The target was a VOC domain-containing protein from Herpetosiphon.

Target sequence: MNDQASWTDGAISAITLFVPDVVMQSTTQFYQQTFGLPMVFSDENSMVFQFGSTFINLLTESAAVELLAPMAVPKADARALYTITVANTDQVYAELRERGVEFINGPIDRSWGVRTASFADPAGHLWELAQQI

Starting nanobody binder (both chains numbered sequentially): QVQLQESGGGLVQPGGSLRLSCAASGSISSIANRGWYRQAPGKQRELVAAIFRGGETIYADSVKGRFTISRDNAKNTVYLQMNSLKPEDTAVYYCTALVLSVFTMYWGQGTQVTVSS

A model of the two together, with the target as the first chain:
Amino acid sequence: MNDQASWTDGAISAITLFVPDVVMQSTTQFYQQTFGLPMVFSDENSMVFQFGSTFINLLTESAAVELLAPMAVPKADARALYTITVANTDQVYAELRERGVEFINGPIDRSWGVRTASFADPAGHLWELAQQI
Amino acid sequence: QVQLQESGGGLVQPGGSLRLSCAASGSISSIANRGWYRQAPGKQRELVAAIFRGGETIYADSVKGRFTISRDNAKNTVYLQMNSLKPEDTAVYYCTALVLSVFTMYWGQGTQVTVSS
Repeated sequence: MNDQASWTDGAISAITLFVPDVVMQSTTQFYQQTFGLPMVFSDENSMVFQFGSTFINLLTESAAVELLAPMAVPKADARALYTITVANTDQVYAELRERGVEFINGPIDRSWGVRTASFADPAGHLWELAQQI
Repeated sequence: QVQLQESGGGLVQPGGSLRLSCAASGSISSIANRGWYRQAPGKQRELVAAIFRGGETIYADSVKGRFTISRDNAKNTVYLQMNSLKPEDTAVYYCTALVLSVFTMYWGQGTQVTVSS
């Protein structure tokens, strides 16, 4: 039986994060220096980093206007949490703490079988480390 | 859309050198960067080196000082000069082209590099 590919069989190619123009520099440093991701493109409004098979695209809020028109650019109050599966949450937590990350919570064992720790980038985008336990 | 043709892989002794080449054709004006990735058996593909449209270069820490990426824009070709090769450099090497308008990485077929005595 031959399965045909579905558009949902692929990976998410990129996540575009809207960044207030005033924190673009510190947010760029977070992905480039704190995460240590390679930058694969930049221009005056966009900085792109490779995270495995997914690109993290930082886009200034001013440039996002055209992208989302006629919808207003969403601001404030995060609506997404991005999970990084890691082999050892405590180890990565310590590494990121040493690099200046302030964690919102964790490391903590969750009742659904993972050990997590959560934090935000300078623009307020939310991340968590997760280790299967 | 973008077609990539690699050459230059092979078997080499530790300490030796190889030069990989990658010619691009098709919609090449849309390429944001050109690069090289490698995949050793049982491992994920990893970035080795890339060159941005503007000429800036990046390298994996494991190859800094030993590998050099360069390009010849007139030939639409990028090169990876690999010096001081080590057994841990053994992998299939893929050339790449990134097209940001569709966030798509195009890949060559891969060329085997084997570093063994």

All structures and binding effects described here came from computation rather than measurement.

## Candidate 1

Given p.Asn33Ile + p.Phe52Trp + p.Phe103Tyr, the model expected weaker binding than with the starting design, the current lead. In that lead, binder Asn33 (CDR1) hydrogen-bonded to the backbone of target Val40, and binder Phe52 (CDR2) rested against target Met39 and Val40. Binder Phe103 (CDR3) covered target Ala14, Phe55 and Asn57. The variant could not be placed reliably, so its contacts offered no explanation.

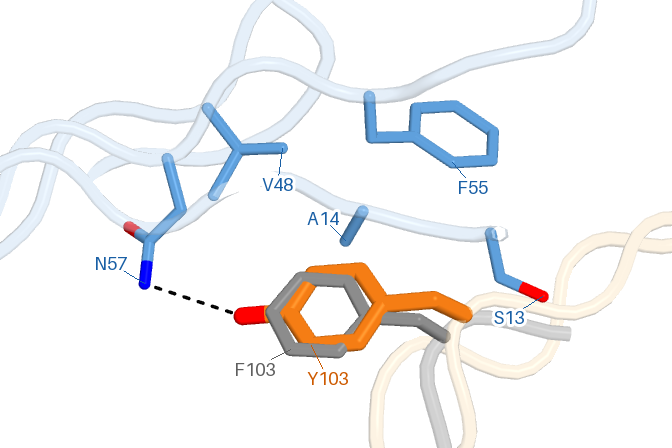
The p.Phe103Tyr replacement near target Ala14, Phe55 and Asn57, with the old side chain gray, the new one orange and target residues blue. Throughout, dashed lines are the polar contacts of just the one model drawn; the text follows the consensus of the predictions, so the two can differ.

## Candidate 2

The p.Phe52Met + p.Leu98Trp + p.Leu100Tyr variant showed reduced predicted binding. In the lead's CDR3, Leu98 lay against target Val40 and Phe55, and Leu100 against target Phe41 and Val48. Larger rings may have crowded this hydrophobic patch, but the binding geometry was uncertain and binder position 52 had also lost its ring.

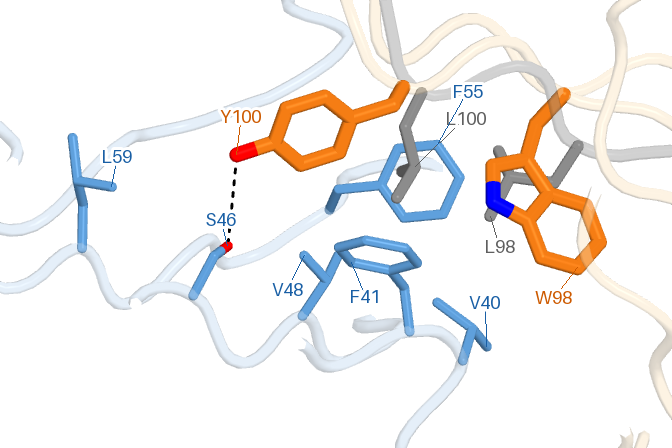
The p.Leu100Tyr and p.Leu98Trp replacements beside target Val40, Phe41, Val48 and Phe55.

## Candidate 3

With p.Ala32Val + p.Phe52Leu + p.Ile58Tyr + p.Met105Asn, the modelled complex was likely looser than with the current lead. Binder Ala32 had sat against target Phe41. Binder Ile58 had only grazed target Met39, as binder Met105 had target Gln50 and Phe55. No dependable arrangement emerged to show which replacement mattered.

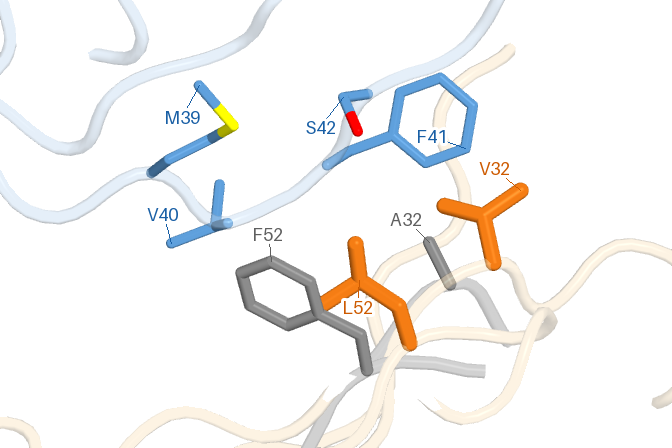
The p.Phe52Leu and p.Ala32Val replacements beside target Met39, Val40, Phe41 and Ser42.

## Candidate 4

Introducing p.Ile58Val + p.Leu98Val + p.Leu100Trp + p.Phe103Trp into the binder weakened predicted binding. One hydrophobic CDR3 side chain shrank while two grew, which may have spoiled the loop's fit around target Phe41 and Phe55. The variant's position was too uncertain to confirm this.

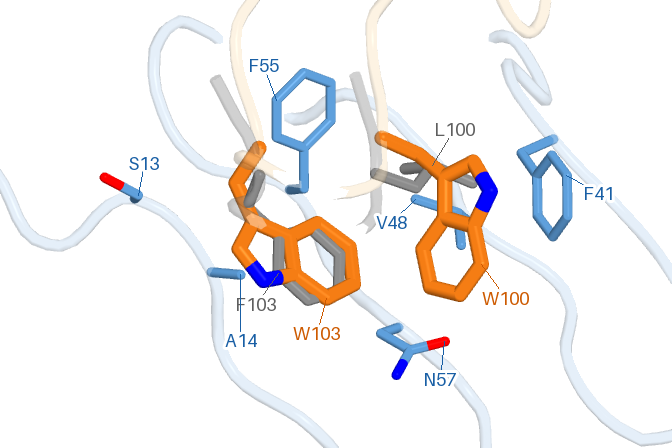
The p.Phe103Trp and p.Leu100Trp replacements near target Ala14, Phe41, Val48 and Phe55.

## Candidate 5

The p.Asn33Ser replacement was worth a look, because it greatly improved predicted binding. Binder Ser33 kept the hydrogen bond to the backbone of target Val40. Meanwhile, target Ser42 gained a contact with binder Phe52 and a hydrogen bond with binder Glu56. The shorter polar side chain probably let neighbouring CDR2 settle closer. This variant became the current lead.

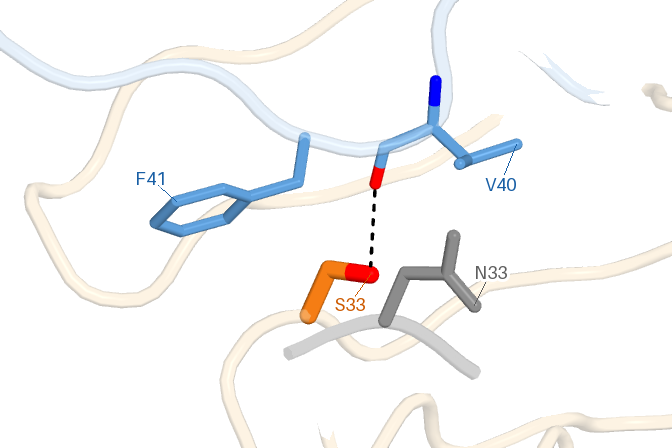
The p.Asn33Ser replacement beside target Val40 and Phe41.

## Candidate 6

Given p.Leu98His + p.Leu100Tyr + p.Val102Arg + p.Phe103Leu, the model expected far weaker binding. Binder Val102 had merely brushed target Ser13, whereas the other positions supplied CDR3's hydrophobic contacts. Adding polarity and charge while removing the ring at 103 plausibly suited this surface poorly, although no trustworthy complex was obtained.

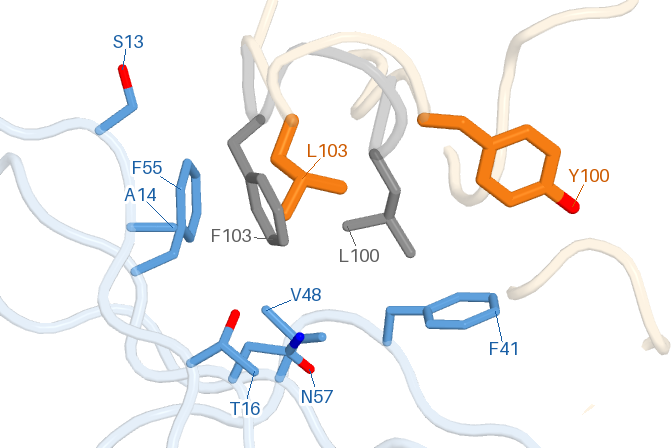
The p.Phe103Leu and p.Leu100Tyr replacements, laid onto the earlier design's pose, near target Ala14, Phe41, Val48 and Phe55.

## Candidate 7

The p.Leu98Ile variant showed reduced binding in the prediction. Like leucine, binder Ile98 touched target Val40 and Phe55, so the contacts did not explain the loss. Isoleucine branches closer to the backbone and may have fitted less comfortably despite being equally large.

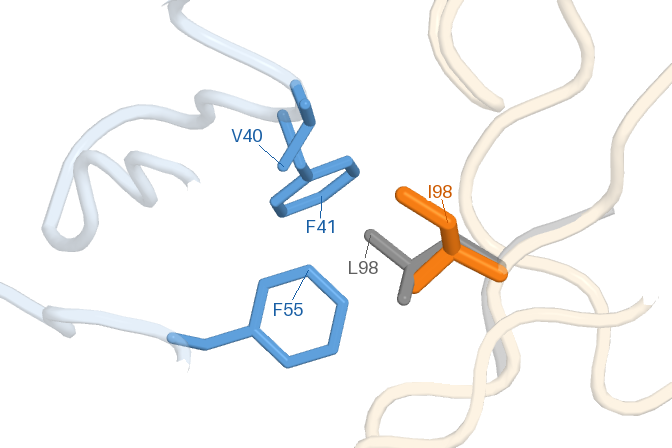
The p.Leu98Ile replacement beside target Val40, Phe41 and Phe55.

## Candidate 8

The complex bearing p.Phe103Ile was predicted to be looser than with the current lead. Binder Ile103 still reached target Ala14, Phe55 and Asn57. Nearby, binder Leu98 gained target Phe41, while binder Leu100 lost target Val48. A flat ring at 103 probably covered this strand surface better than a smaller, branched side chain.

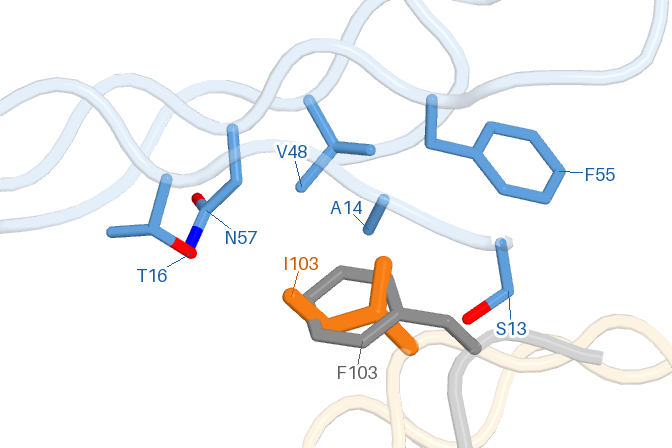
The p.Phe103Ile replacement near target Ala14, Val48, Phe55 and Asn57.

## Candidate 9

Placing p.Ser30Arg + p.Gly54Asn + p.Ile58Asp + p.Leu98Phe in the binder strengthened predicted binding. Binder Phe98 retained target Val40 and Phe55 and extended to Phe41 and Val48, suggesting that its ring filled the hydrophobic patch more fully. Binder Asp58 traded a faint contact with target Met39 for a hydrogen bond to Gln32, on a target helix. Binder Asn54 newly skimmed target Ser42 and Asp43, while position 30 still made no lasting contact.

Target Val48 also switched partners from binder Leu100 to Phe103, and binder Glu56 lost its bond to target Ser42. No replacement could be credited alone, and all four were carried into the new lead.

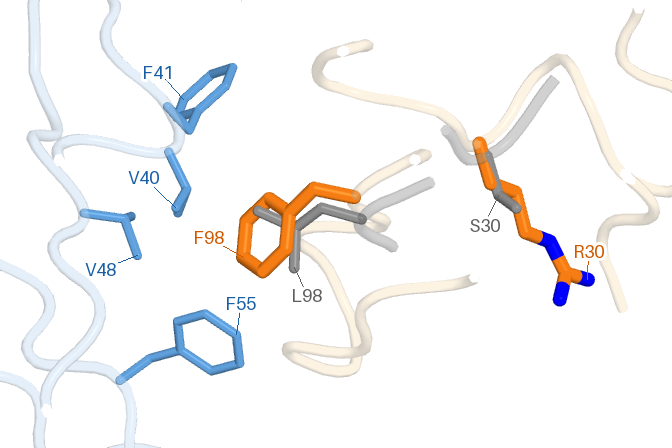
The p.Leu98Phe and p.Ser30Arg replacements, shown with target Val40, Phe41, Val48 and Phe55.

## Candidate 10

The p.Ala50Leu + p.Leu100Trp + p.Phe103Met + p.Met105Leu variant was worth a look, because it severely impaired predicted binding. Binder Leu50 reached target Val40, where alanine had only grazed Met39. Binder Trp100 kept target Phe41 and added a hydrogen bond to Ser46.

However, binder Met103 lost target Phe55, and binder Leu105 held Phe55 but lost the target Val40 contact that methionine made in the current lead. Binder Phe52 left target Ser42, and binder Asp58 no longer bonded to target Gln32. These losses apparently outweighed the gains.

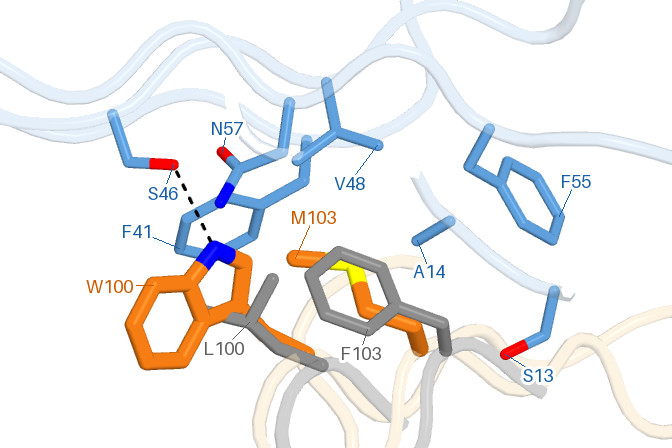
The p.Phe103Met and p.Leu100Trp replacements near target Phe41, Ser46, Val48 and Phe55.

## Candidate 11

Given p.Ala32Pro + p.Asp58Glu + p.Phe98Trp + p.Phe103Lys, the model expected sharply diminished binding. Both binder phenylalanines facing target Val48 and Phe55 were replaced, one by a bulkier ring and one by a charge that would be costly to bury. Proline might also have distorted CDR1. Without a credible placement, these remained conjectures.

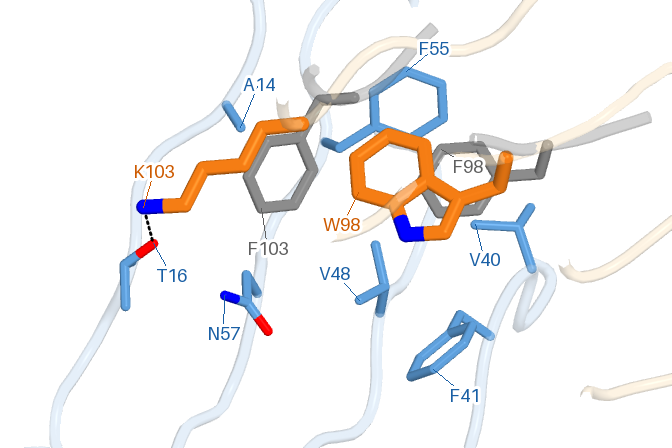
The p.Phe98Trp and p.Phe103Lys replacements near target Val40, Phe41, Val48 and Phe55.

## Candidate 12

The p.Phe52Leu + p.Leu100Phe + p.Val102Ala + p.Phe103Tyr variant showed lower computed binding strength. Binder Tyr103 kept phenylalanine's contacts and hydrogen-bonded to target Asn57. Binder Phe100 added target Val48, and binder Ser33 nestled against target Val40.

Against this, binder Leu52 held target Met39 and Val40 but missed Phe41 and Ser42, which the lead's Phe52 reached. Binder Ala102 lost the light touch on target Ser13, binder Met105 left target Val40 and Phe55, and the bond from binder Asp58 to target Gln32 disappeared. The new hydrogen bond seemingly could not compensate.

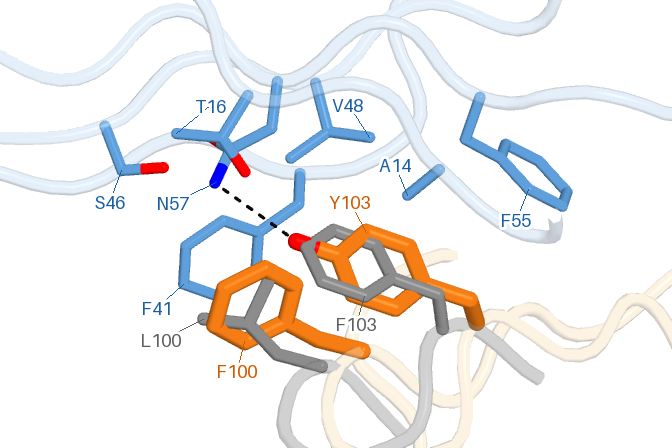
The p.Phe103Tyr and p.Leu100Phe replacements near target Phe41, Val48, Phe55 and Asn57.

## Candidate 13

With p.Phe98Leu + p.Leu100Tyr + p.Val102Thr + p.Phe103Tyr, the predicted complex was likely looser than with the current lead. Binder Tyr100 reached target Val48 and hydrogen-bonded to Ser46, while binder Tyr103 again bonded to target Asn57. Yet binder Leu98 gave up target Phe41 and Val48, and binder Thr102 made no steady contact. This was consistent with the ring at 98 mattering more than added polar bonds, though it was not isolated.

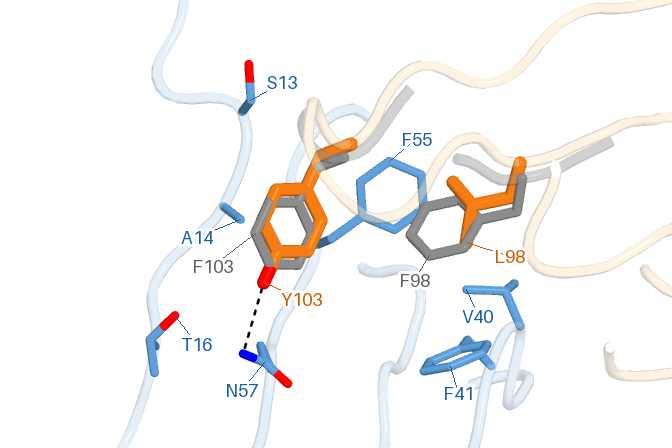
The p.Phe103Tyr and p.Phe98Leu replacements near target Val40, Phe41, Phe55 and Asn57.

## Candidate 14

Substituting p.Ser33Trp in the binder greatly weakened predicted binding. Binder Ser33 had hydrogen-bonded to the backbone of target Val40, and with tryptophan the model found no convincing complex. Since serine had also outperformed asparagine, this site probably had little room to spare.

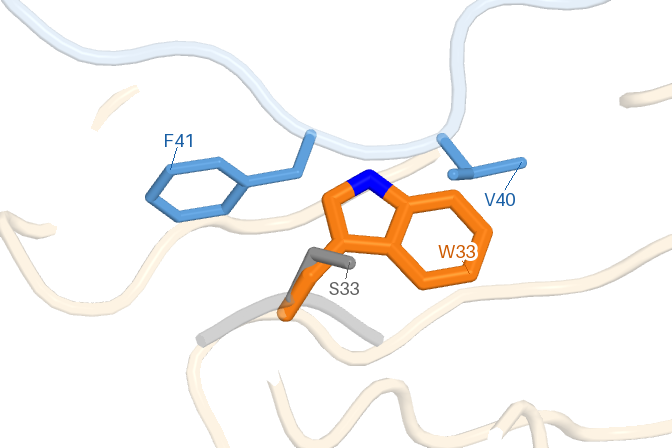
The p.Ser33Trp replacement beside target Val40 and Phe41.

## Candidate 15

The p.Ala32Ser + p.Glu56Gly + p.Met105Leu variant was worth a look, because it improved predicted binding. Binder Ser32 stayed against target Phe41, and binder Gly56, like the glutamate it replaced, had no persistent target partner. Binder Leu105 kept target Phe55 but lost Val40. These contacts did not account for the gain. All three replacements entered the current lead.

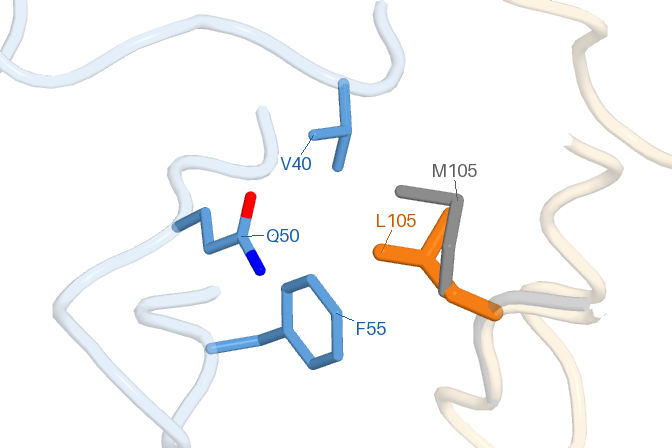
The p.Met105Leu replacement near target Val40, Gln50 and Phe55.

## Candidate 16

Given p.Phe52Ile, the model expected diminished binding. Binder Phe52 had spanned target Met39 through Ser42, whereas Ile52 retained only Phe41. Hydrophobicity alone appeared insufficient, and the ring's breadth was probably needed to cover this stretch.

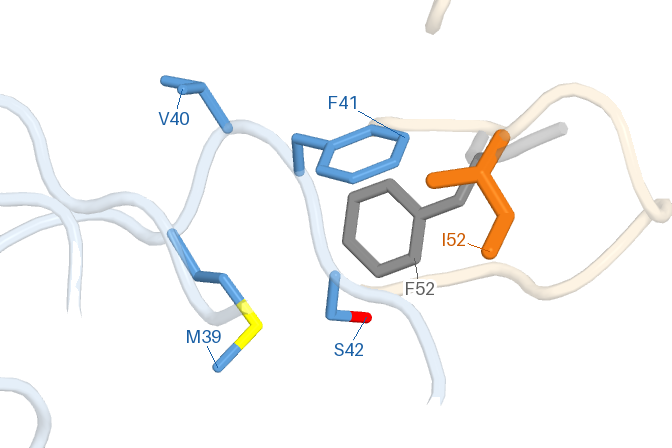
The p.Phe52Ile replacement beside target Met39, Val40, Phe41 and Ser42.

## The final design

Candidate 15 was the best overall, with far stronger predicted binding than the start and a moderately confident interface. It carried p.Ser30Arg + p.Ala32Ser + p.Asn33Ser + p.Gly54Asn + p.Glu56Gly + p.Ile58Asp + p.Leu98Phe + p.Met105Leu.

Final sequence: QVQLQESGGGLVQPGGSLRLSCAASGSISRISSRGWYRQAPGKQRELVAAIFRNGGTDYADSVKGRFTISRDNAKNTVYLQMNSLKPEDTAVYYCTAFVLSVFTLYWGQGTQVTVSS

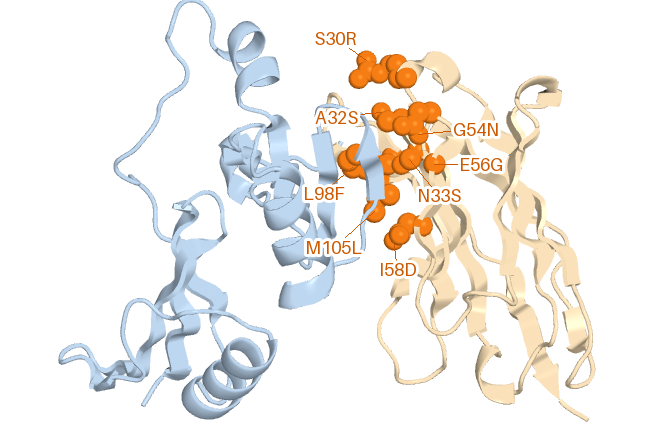
The whole final complex, with the target pale blue, the binder pale orange and side chains that differ from the start as orange spheres.

## What the predictions favored

The predictions favored broad hydrophobic coverage of target Val40, Phe41, Val48 and Phe55. Binder Phe98 lay across this patch, supported by Leu100 and Leu105. Binder Phe103 extended the coverage toward target Ala14 and Asn57, and binder Phe52 covered target Met39 through Ser42.

Beside these rings, the model preferred a small polar serine at binder position 33, bonded to the backbone of target Val40, with another small residue at binder position 32. Binder Asp58 hydrogen-bonded to target Gln32. In the unchanged framework, binder Tyr37 bonded to target Gln50 and binder Leu47 touched target Pro38.

The clearest things to avoid were bulk at binder position 33 and isoleucine at 52, 98 or 103, each tested alone. Tryptophan or tyrosine at 98, 100 or 103, and positive charge at 102 or 103, were also disfavored, but only in combination with other replacements. Extra hydrogen bonds to target Ser46 or Asn57 never yielded stronger predicted binding in variants that gave up hydrophobic contacts elsewhere.